# Antibody changes at the interface with a phage connector protein

The target is the phage gp6-like head-tail connector protein.

Target sequence: MDELLKEFKARMKIYHSSEDDNLKMILAASKEEIQSLVGMFDLTEYPRGKELIFERGRYAYNDQLEYFYPNFQESILNISIDLMSAGEDNGN

Starting Fv, numbered sequentially along each chain (H: heavy, L: light; target residues are unprefixed): VH: DVQLQESGPSLVKPSQTLSLTCSVTGDSIIFGMWSWIRKFPGNRLEYMGYVVFLGNTYYNPSLKSRISITRDTSKNQYYLDLNSVTTEDTATYYCANGILGYWGQGTLVTVSA VL: DIVLTQSPATLSVTPGNSVSLSCRASQSVDDELHWYQQKSHESPRLLIKYASLSMSGIPSRFSGSGSGTDFTLSINSVETEDFGMYFCQQNEQNPLTFGGGTKLEIK

Modelled complex:
């Protein structure tokens, strides 16, 4: 989360630390929500999944969270399919 | 206010399939991550696996193909099947939701001849 | 698998004193480290998530710190209700793993 917070702040161009606790909570909720939709994944192996976490975080930060799912439902589905295919290849 | 409750047999014979049910109230299981965890004698906890909204499952490799996690959204229940059990599968089994913030009360399952 | 090593295995304390419980990971888990309390005959209760974020309703005497491989749960001014088992858990990498636990008991 701390590394994720650092990266998120850079993307949002937030250069102070006065909101770090709030941003960390937003990112935690975002990661938990994305994983509850598609399952857990390695952020380094699935950069599109990490992008979803950041996008939901951005929507939440801007008080626009109600638009996130409608705008990203195709991306969420595609990542879910990719993760399902990877699991089948691993034999689990 | 999500509540989870495990149910199933407390005694299973070796080589049989252990089957447990988690009944969920307070929210629909259609959404979320729904997990099984077990606690062995001696306080060792093992994460067994999950099923999520879009149907993806994850199973701990230590359980290989012995484990299956399924759900019935019309009953708001999800299930654990563990095949070919041995006495080493004796544990307290928990169902849980999310990043393990909501847990059931647990059910002790003993595997004995 | 990522191994979480908790120390000490048992920690005896007089109520009113402060304690620290250690959790060490075999490789970096960033801050994906969570702390649970489990009292006798109860389910685990999530206290701290992401190393330092307290769950709603958790007394302020509980706090968490650390990142990477070394993590600490601190309990300031231990109360009699705090005795029980404490587990750390990581979700940086599948399979999710738990530490072996620290038993907090009355001295």
């Amino acid at each position: 989360m701390d590394e994720l917070l650092k990266e998120f702040k850079a993307r949002m161009k937030i250069y102070h630390s006065s909101e770090d606790d709030n941003l960390k909570m937003i990112l935690a909720a975002s990661k938990e929500e994305i994983q509850s939709l598609v399952g857990m994944f390695d952020l380094t192996e699935y950069p599109r999944g990490k992008e979803l976490i950041f996008e939901r975080g951005r929507y939440a930060y801007n008080d626009q969270l109600e638009y996130f799912y409608p705008n990203f439902q195709e991306s969420i589905l595609n990542i879910s399919i990719d993760l399902m295919s990877a699991g089948e290849d691993n034999g689990n | 206010d999500v509540q989870l409750q495990e149910s199933g047999p407390s005694l299973v014979k070796p080589s049989q399939t252990l089957s447990l049910t988690c009944s969920v109230t307070g929210d629909s299981i259609i959404f979320g991550m729904w997990s099984w965890i077990r606690k062995f004698p001696g306080n060792r906890l093992e994460y067994m696996g999950y099923v999520v909204f879009l149907g993806n499952t994850y199973y701990n490799p230590s359980l290989k193909s012995r484990i299956s996690i399924t759900r019935d959204t019309s009953k708001n229940q999800y299930y654990l099947d563990l095949n070919s059990v041995t006495t080493e599968d004796t544990a307290t089994y928990y169902c849980a939701n999310g990043i393990l913030g909501y847990w059931g009360q647990g059910t002790l399952v003993t595997v004995s001849a | 698998d990522i191994v979480l090593t908790q120390s000490p295995a048992t920690l005896s304390v007089t109520p009113g004193n402060s304690v620290s419980l250690s959790c060490r990971a075999s490789q970096s888990v960033d801050d994906e480290l969570h702390w649970y309390q489990q009292k006798s005959h109860e389910s685990p209760r999530l206290l701290i998530k992401y190393a330092s974020l307290s769950m709603s309703g958790i007394p302020s005497r509980f706090s968490g710190s650390g990142s990477g491989t070394d993590f600490t749960l601190s309990i300031n001014s231990v109360e009699t209700e705090d005795f029980g088992m404490y587990f750390c858990q990581q979700n940086e990498q599948n399979p999710l793993t738990f530490g072996g636990g620290t038993k907090l008991e009355i001295k």

The structures, and whether each change helps, hurts or preserves binding, are computed rather than measured.

## CDR-H2 and CDR-L2

The first step, H:V52K, is likely to be highly detrimental to predicted binding relative to the baseline, here the starting design. The CDR-H2 valine nestles against target S36, L37, V38 and G39. The lysine variant cannot be placed reliably, so we can only infer that a long, charged side chain fits this spot poorly.

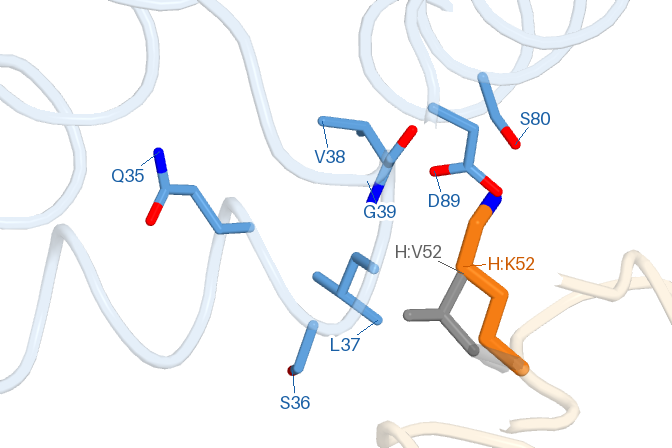
H:V52K beside target S36 to G39, with the old side chain gray, the new one orange and target residues blue. Throughout, dashed lines are the polar contacts of just the one model drawn; the text counts only contacts that most of the models share.

L:Y50L leaves predicted affinity about flat and is not kept. The CDR-L2 tyrosine lies against target M1, A28 and E32 and hydrogen-bonds to E32, whereas leucine only grazes A28. New packing of L:L53 on M25 and L:N94 on M40 may compensate.

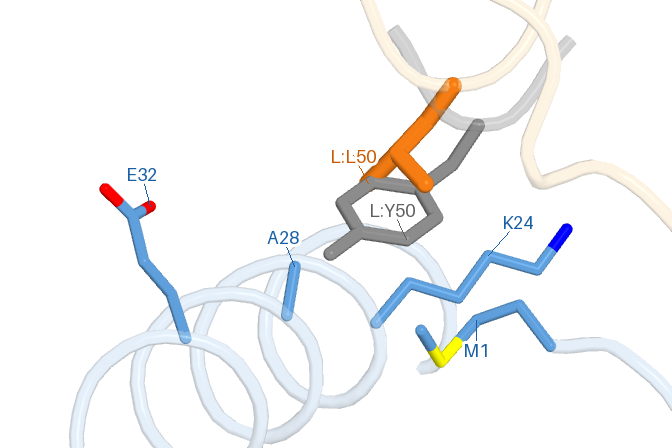
L:Y50L with target M1, K24, A28 and E32.

The computed outcome of L:Y50R is an about equally stable complex, so tyrosine stays. Arginine retains only the A28 contact. L:D31 loses its hold on M1 but escapes the like charge of D2, while L:D30 meets M1, L:N94 meets M40 and L:E92 forms a salt bridge with K31. The light chain seems able to trade contacts here.

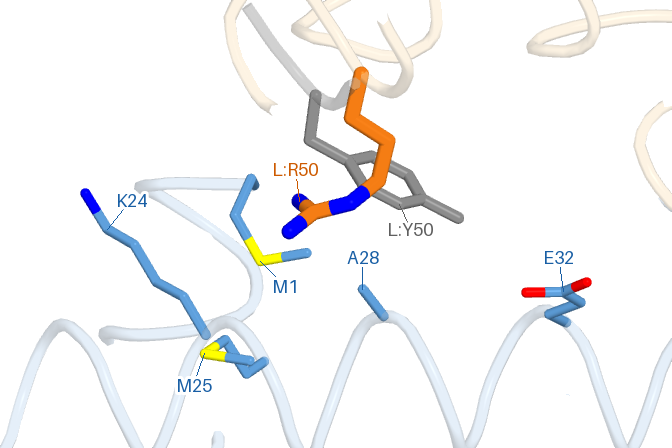
L:Y50R with target M1, M25, A28 and E32.

Binding under H:Y50T is predicted to be impaired, and the change is dropped. This CDR-H2 tyrosine covers G39 and M40 in a target loop and hydrogen-bonds to the M40 backbone. Threonine still touches M40 but is presumably too short for the rest. Although H:Y58 picks up M40, L:N91 and L:L96 lose it, and H:N56 loses its bond to the S80 backbone.

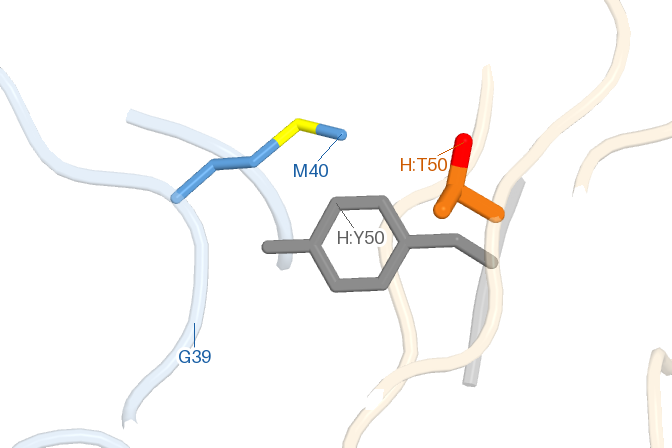
H:Y50T beside target G39 and M40.

## CDR-L1 and the target's N-terminus

On this prediction, L:D31T would make binding stronger, and it enters the baseline. The aspartate hydrogen-bonds to the backbone of M1 and D2, but sits near the negative charge of D2. Threonine keeps the M1 bond and rests against D2 without that repulsion. L:D30 gains a bond to the D2 backbone and L:E32 one to the M1 backbone, while L:N91 slips off M40. Charge relief is probably only part of the explanation, since L:D30 now approaches D2 itself.

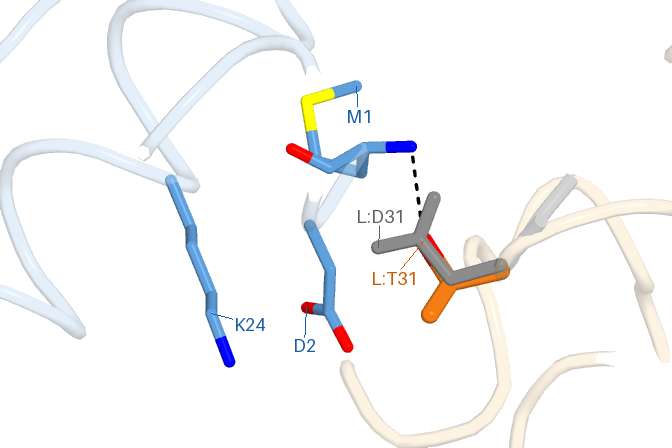
L:D31T with target M1, D2 and K24.

The binder carrying L:E32N is expected to underperform the new baseline and is set aside. Glutamate forms a salt bridge with target K31 and bonds to the M1 backbone. The shorter, neutral asparagine manages only a hydrogen bond to K31, suggesting that charge, reach or both matter.

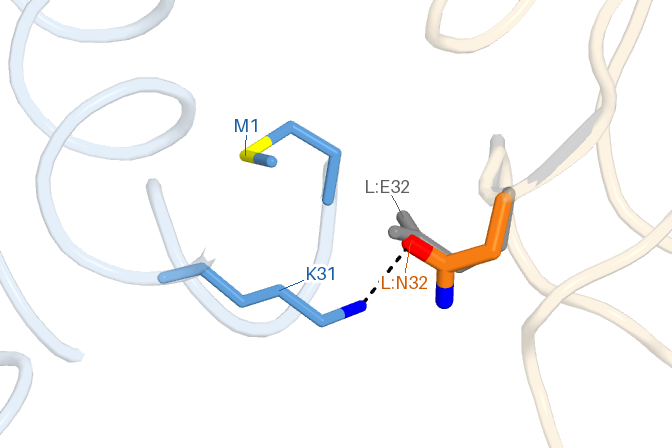
L:E32N with target M1 and K31.

L:D30I is predicted to be severely detrimental to binding, so aspartate remains. Isoleucine removes the like-charge pairing with D2 and leans on E3, but cannot replace the hydrogen bonds to the M1 and D2 backbone. L:E32 also loses its M1 bond, and L:T31 shifts its packing from D2 to M1. Added contacts of H:M33 with G39 and L:Y50 with K31 apparently cannot repay the loss of this polar network.

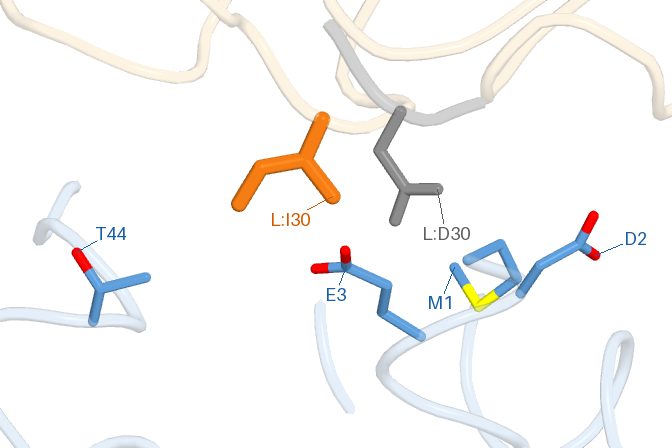
L:D30I beside target M1, D2 and E3.

## Around CDR-H2 and the helix bearing S80

H:Y50R + H:L54Y + H:Y58F sends predicted affinity down and is not adopted. H:R50 touches M40 but gives up G39 and the bond to the M40 backbone. H:Y54 keeps leucine's main-chain bond with L37 and its contacts with L77 and S80, adding packing on L37 and I76 and a hydrogen bond to Y69. H:Y58 only brushes target N92, and phenylalanine finds no lasting partner. Elsewhere, H:F31 leaves L37 and L:D30 loses its D2 bond. Given the threonine result, losing H:Y50 is a plausible cause, but this step does not isolate it.

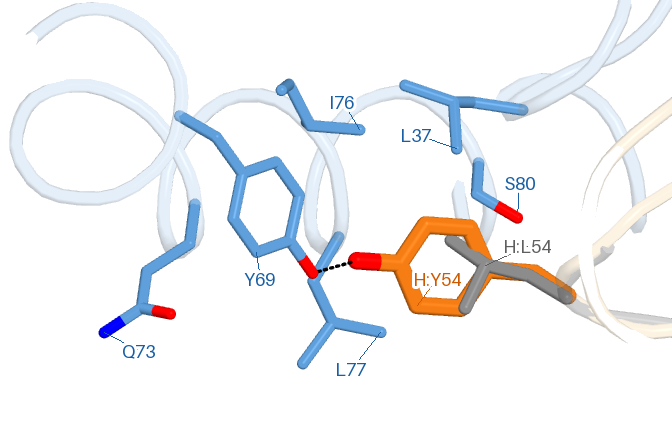
H:L54Y with target L37, Y69, I76, L77 and S80.

The modelled outcome of H:Y50E + H:L54Q + L:D30N is a greatly destabilized complex, and the baseline stands. The original residues engage G39 and M40, the patch of L37, L77 and S80, and the N-terminal backbone, respectively. No trustworthy arrangement emerges for the variant, so contacts cannot apportion the damage.

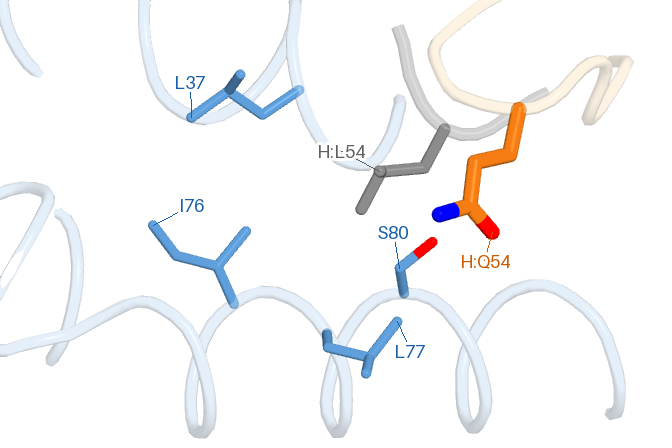
H:L54Q laid onto the earlier design's pose, near target L37, I76, L77 and S80.

Predicted binding is impaired under H:N56D, so asparagine is retained. It hydrogen-bonds to S80 and to the backbone of V38 and S80, whereas aspartate keeps only the packing against M84. L:D30 also loses its D2 bond. The two side chains are nearly the same shape, so the likely problem is that a carboxylate cannot donate hydrogen bonds to backbone carbonyls.

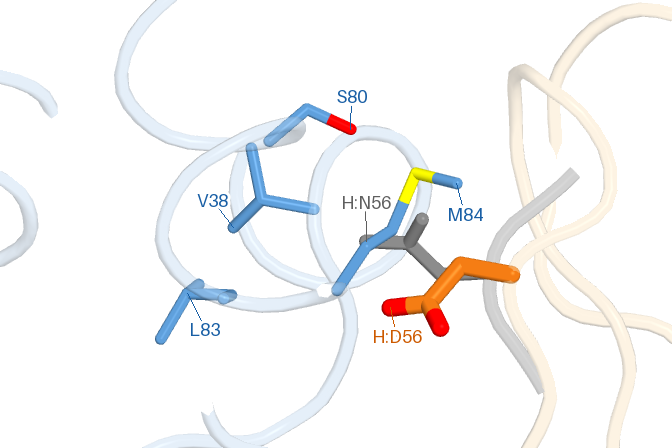
H:N56D with target V38, S80, L83 and M84.

## The CDR3 loops and CDR-L2

On this prediction, L:Q93R would make binding little different, and it is not taken up at this step. The CDR-L3 glutamine has no consistent target partner, while arginine forms a salt bridge with D42. Meanwhile, H:F31 loses L37. That loss, or the cost of stripping water from the charges, may cancel the gain.

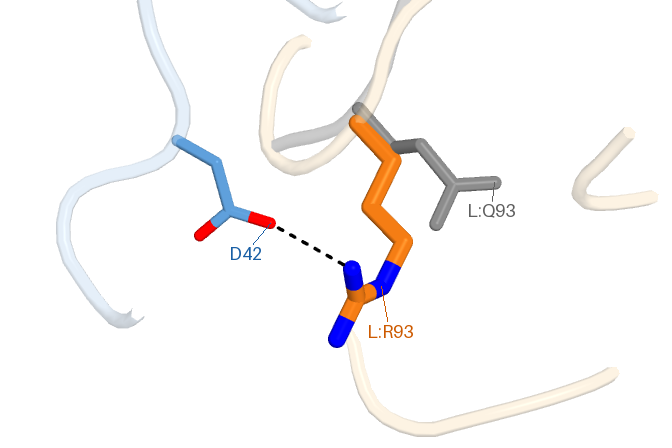
L:Q93R beside target D42.

The binder carrying H:I99A roughly matches the baseline in computed binding, so isoleucine stays. Its CDR-H3 side chain rests on target E32, which alanine hardly reaches. L:D30 adds packing on D2 and a bond to the E3 backbone, and H:F31 leaves L37. A hydrophobic contact with a glutamate may simply be worth little.

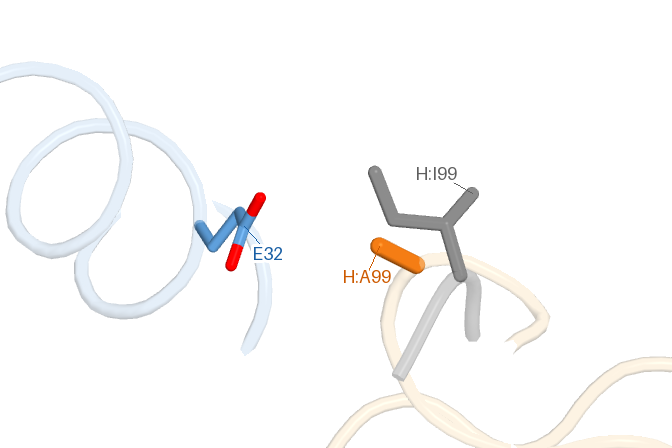
H:I99A beside target E32.

L:S52D + L:L53M + L:Q93R is predicted to benefit binding, and all three changes join the baseline. Neither serine nor aspartate at L:52 makes a persistent target contact. L:L53 has none in the preceding baseline either, but the longer, flexible methionine lies against K24 and A28. L:R93 again pairs with D42. Since arginine alone is neutral, methionine's packing is a tempting explanation, though the aspartate or the combination could be responsible.

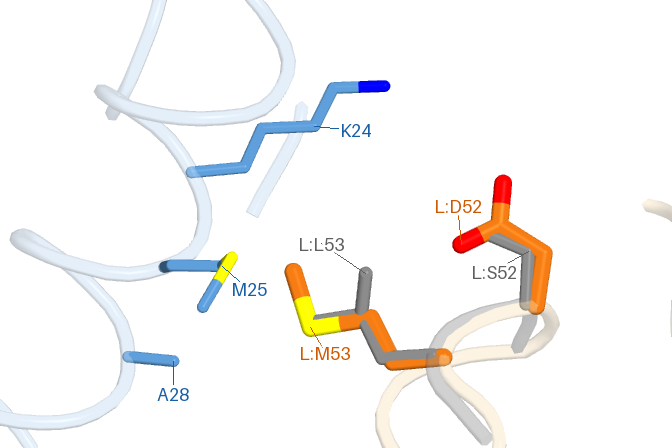
L:S52D + L:L53M near target K24, M25 and A28.

L:N94L moves predicted affinity up and is carried forward. The CDR-L3 asparagine only skims M40, whereas leucine packs against it. A nonpolar partner for the methionine probably buries it better, outweighing the contact H:V52 loses with V38.

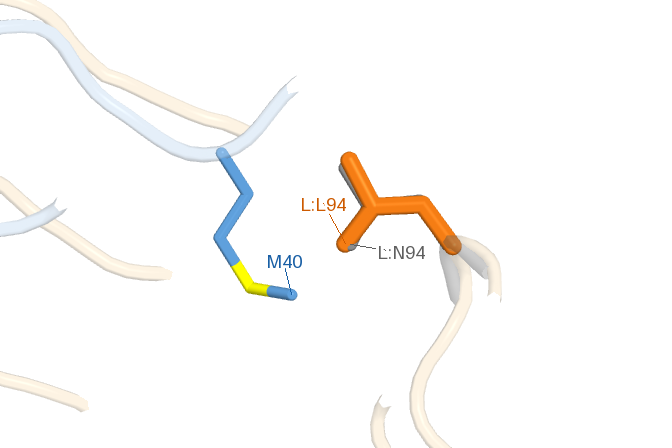
L:N94L beside target M40.

The computed outcome of L:N91R is essentially unchanged stability, and asparagine is kept. Arginine turns a glancing contact with M40 into fuller packing, H:V52 regains L37 and V38, and H:L54 recovers its main-chain bond with L37. These added contacts do not explain the flat result.

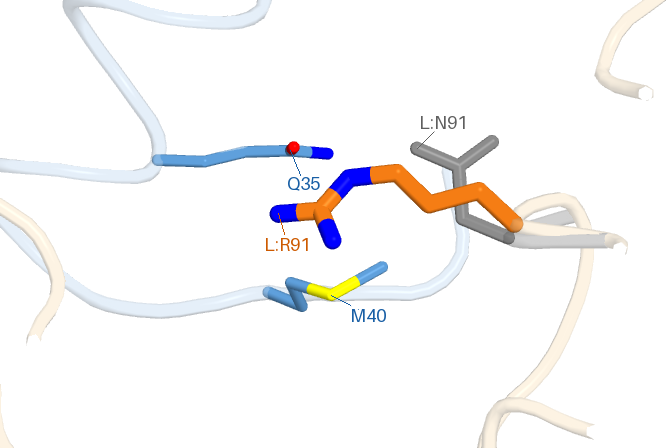
L:N91R with target Q35 and M40.

## The interface as a whole

The best design carries L:D31T + L:S52D + L:L53M + L:Q93R + L:N94L. Its interface is modelled with confidence, and it is predicted to bind far better than the start.

Its sequence: VH: DVQLQESGPSLVKPSQTLSLTCSVTGDSIIFGMWSWIRKFPGNRLEYMGYVVFLGNTYYNPSLKSRISITRDTSKNQYYLDLNSVTTEDTATYYCANGILGYWGQGTLVTVSA VL: DIVLTQSPATLSVTPGNSVSLSCRASQSVDTELHWYQQKSHESPRLLIKYADMSMSGIPSRFSGSGSGTDFTLSINSVETEDFGMYFCQQNERLPLTFGGGTKLEIK

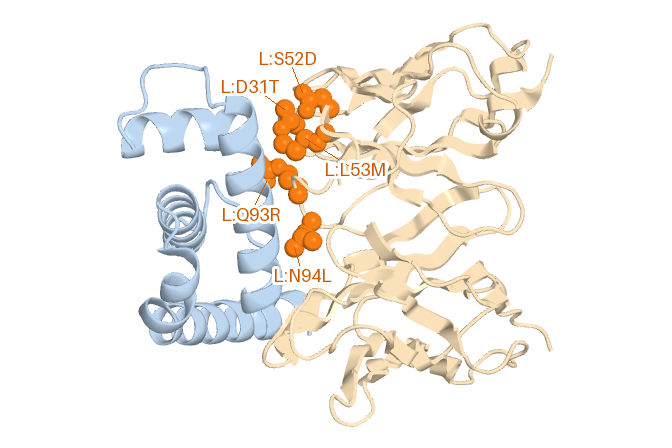
The whole final complex, with the target pale blue, the binder pale orange and side chains that differ from the start as orange spheres.

The predictions favor a binder built around target S36 to M40. In CDR-H2, that means tyrosine at H:50 to pack and hydrogen-bond, a compact nonpolar residue at H:52, and a hydrogen-bond donor at H:56 for V38 and S80. From CDR-L3, a hydrophobic side chain at L:94 joins L:L96 against M40.

At the N-terminus, they favor partners for the target backbone: aspartate at L:30, neutral threonine at L:31, and glutamate at L:32, which also pairs with K31. L:D52, L:M53 and L:R93 are supported as a set, while L:50, L:91 and H:99 tolerate the replacements tried.

The predictions argue against a long, charged residue at H:52, a small one at H:50, an acid at H:56, a hydrophobe at L:30 and a short, neutral amide at L:32. They also warn against removing a like-charge pairing at the expense of hydrogen bonds to the target's backbone.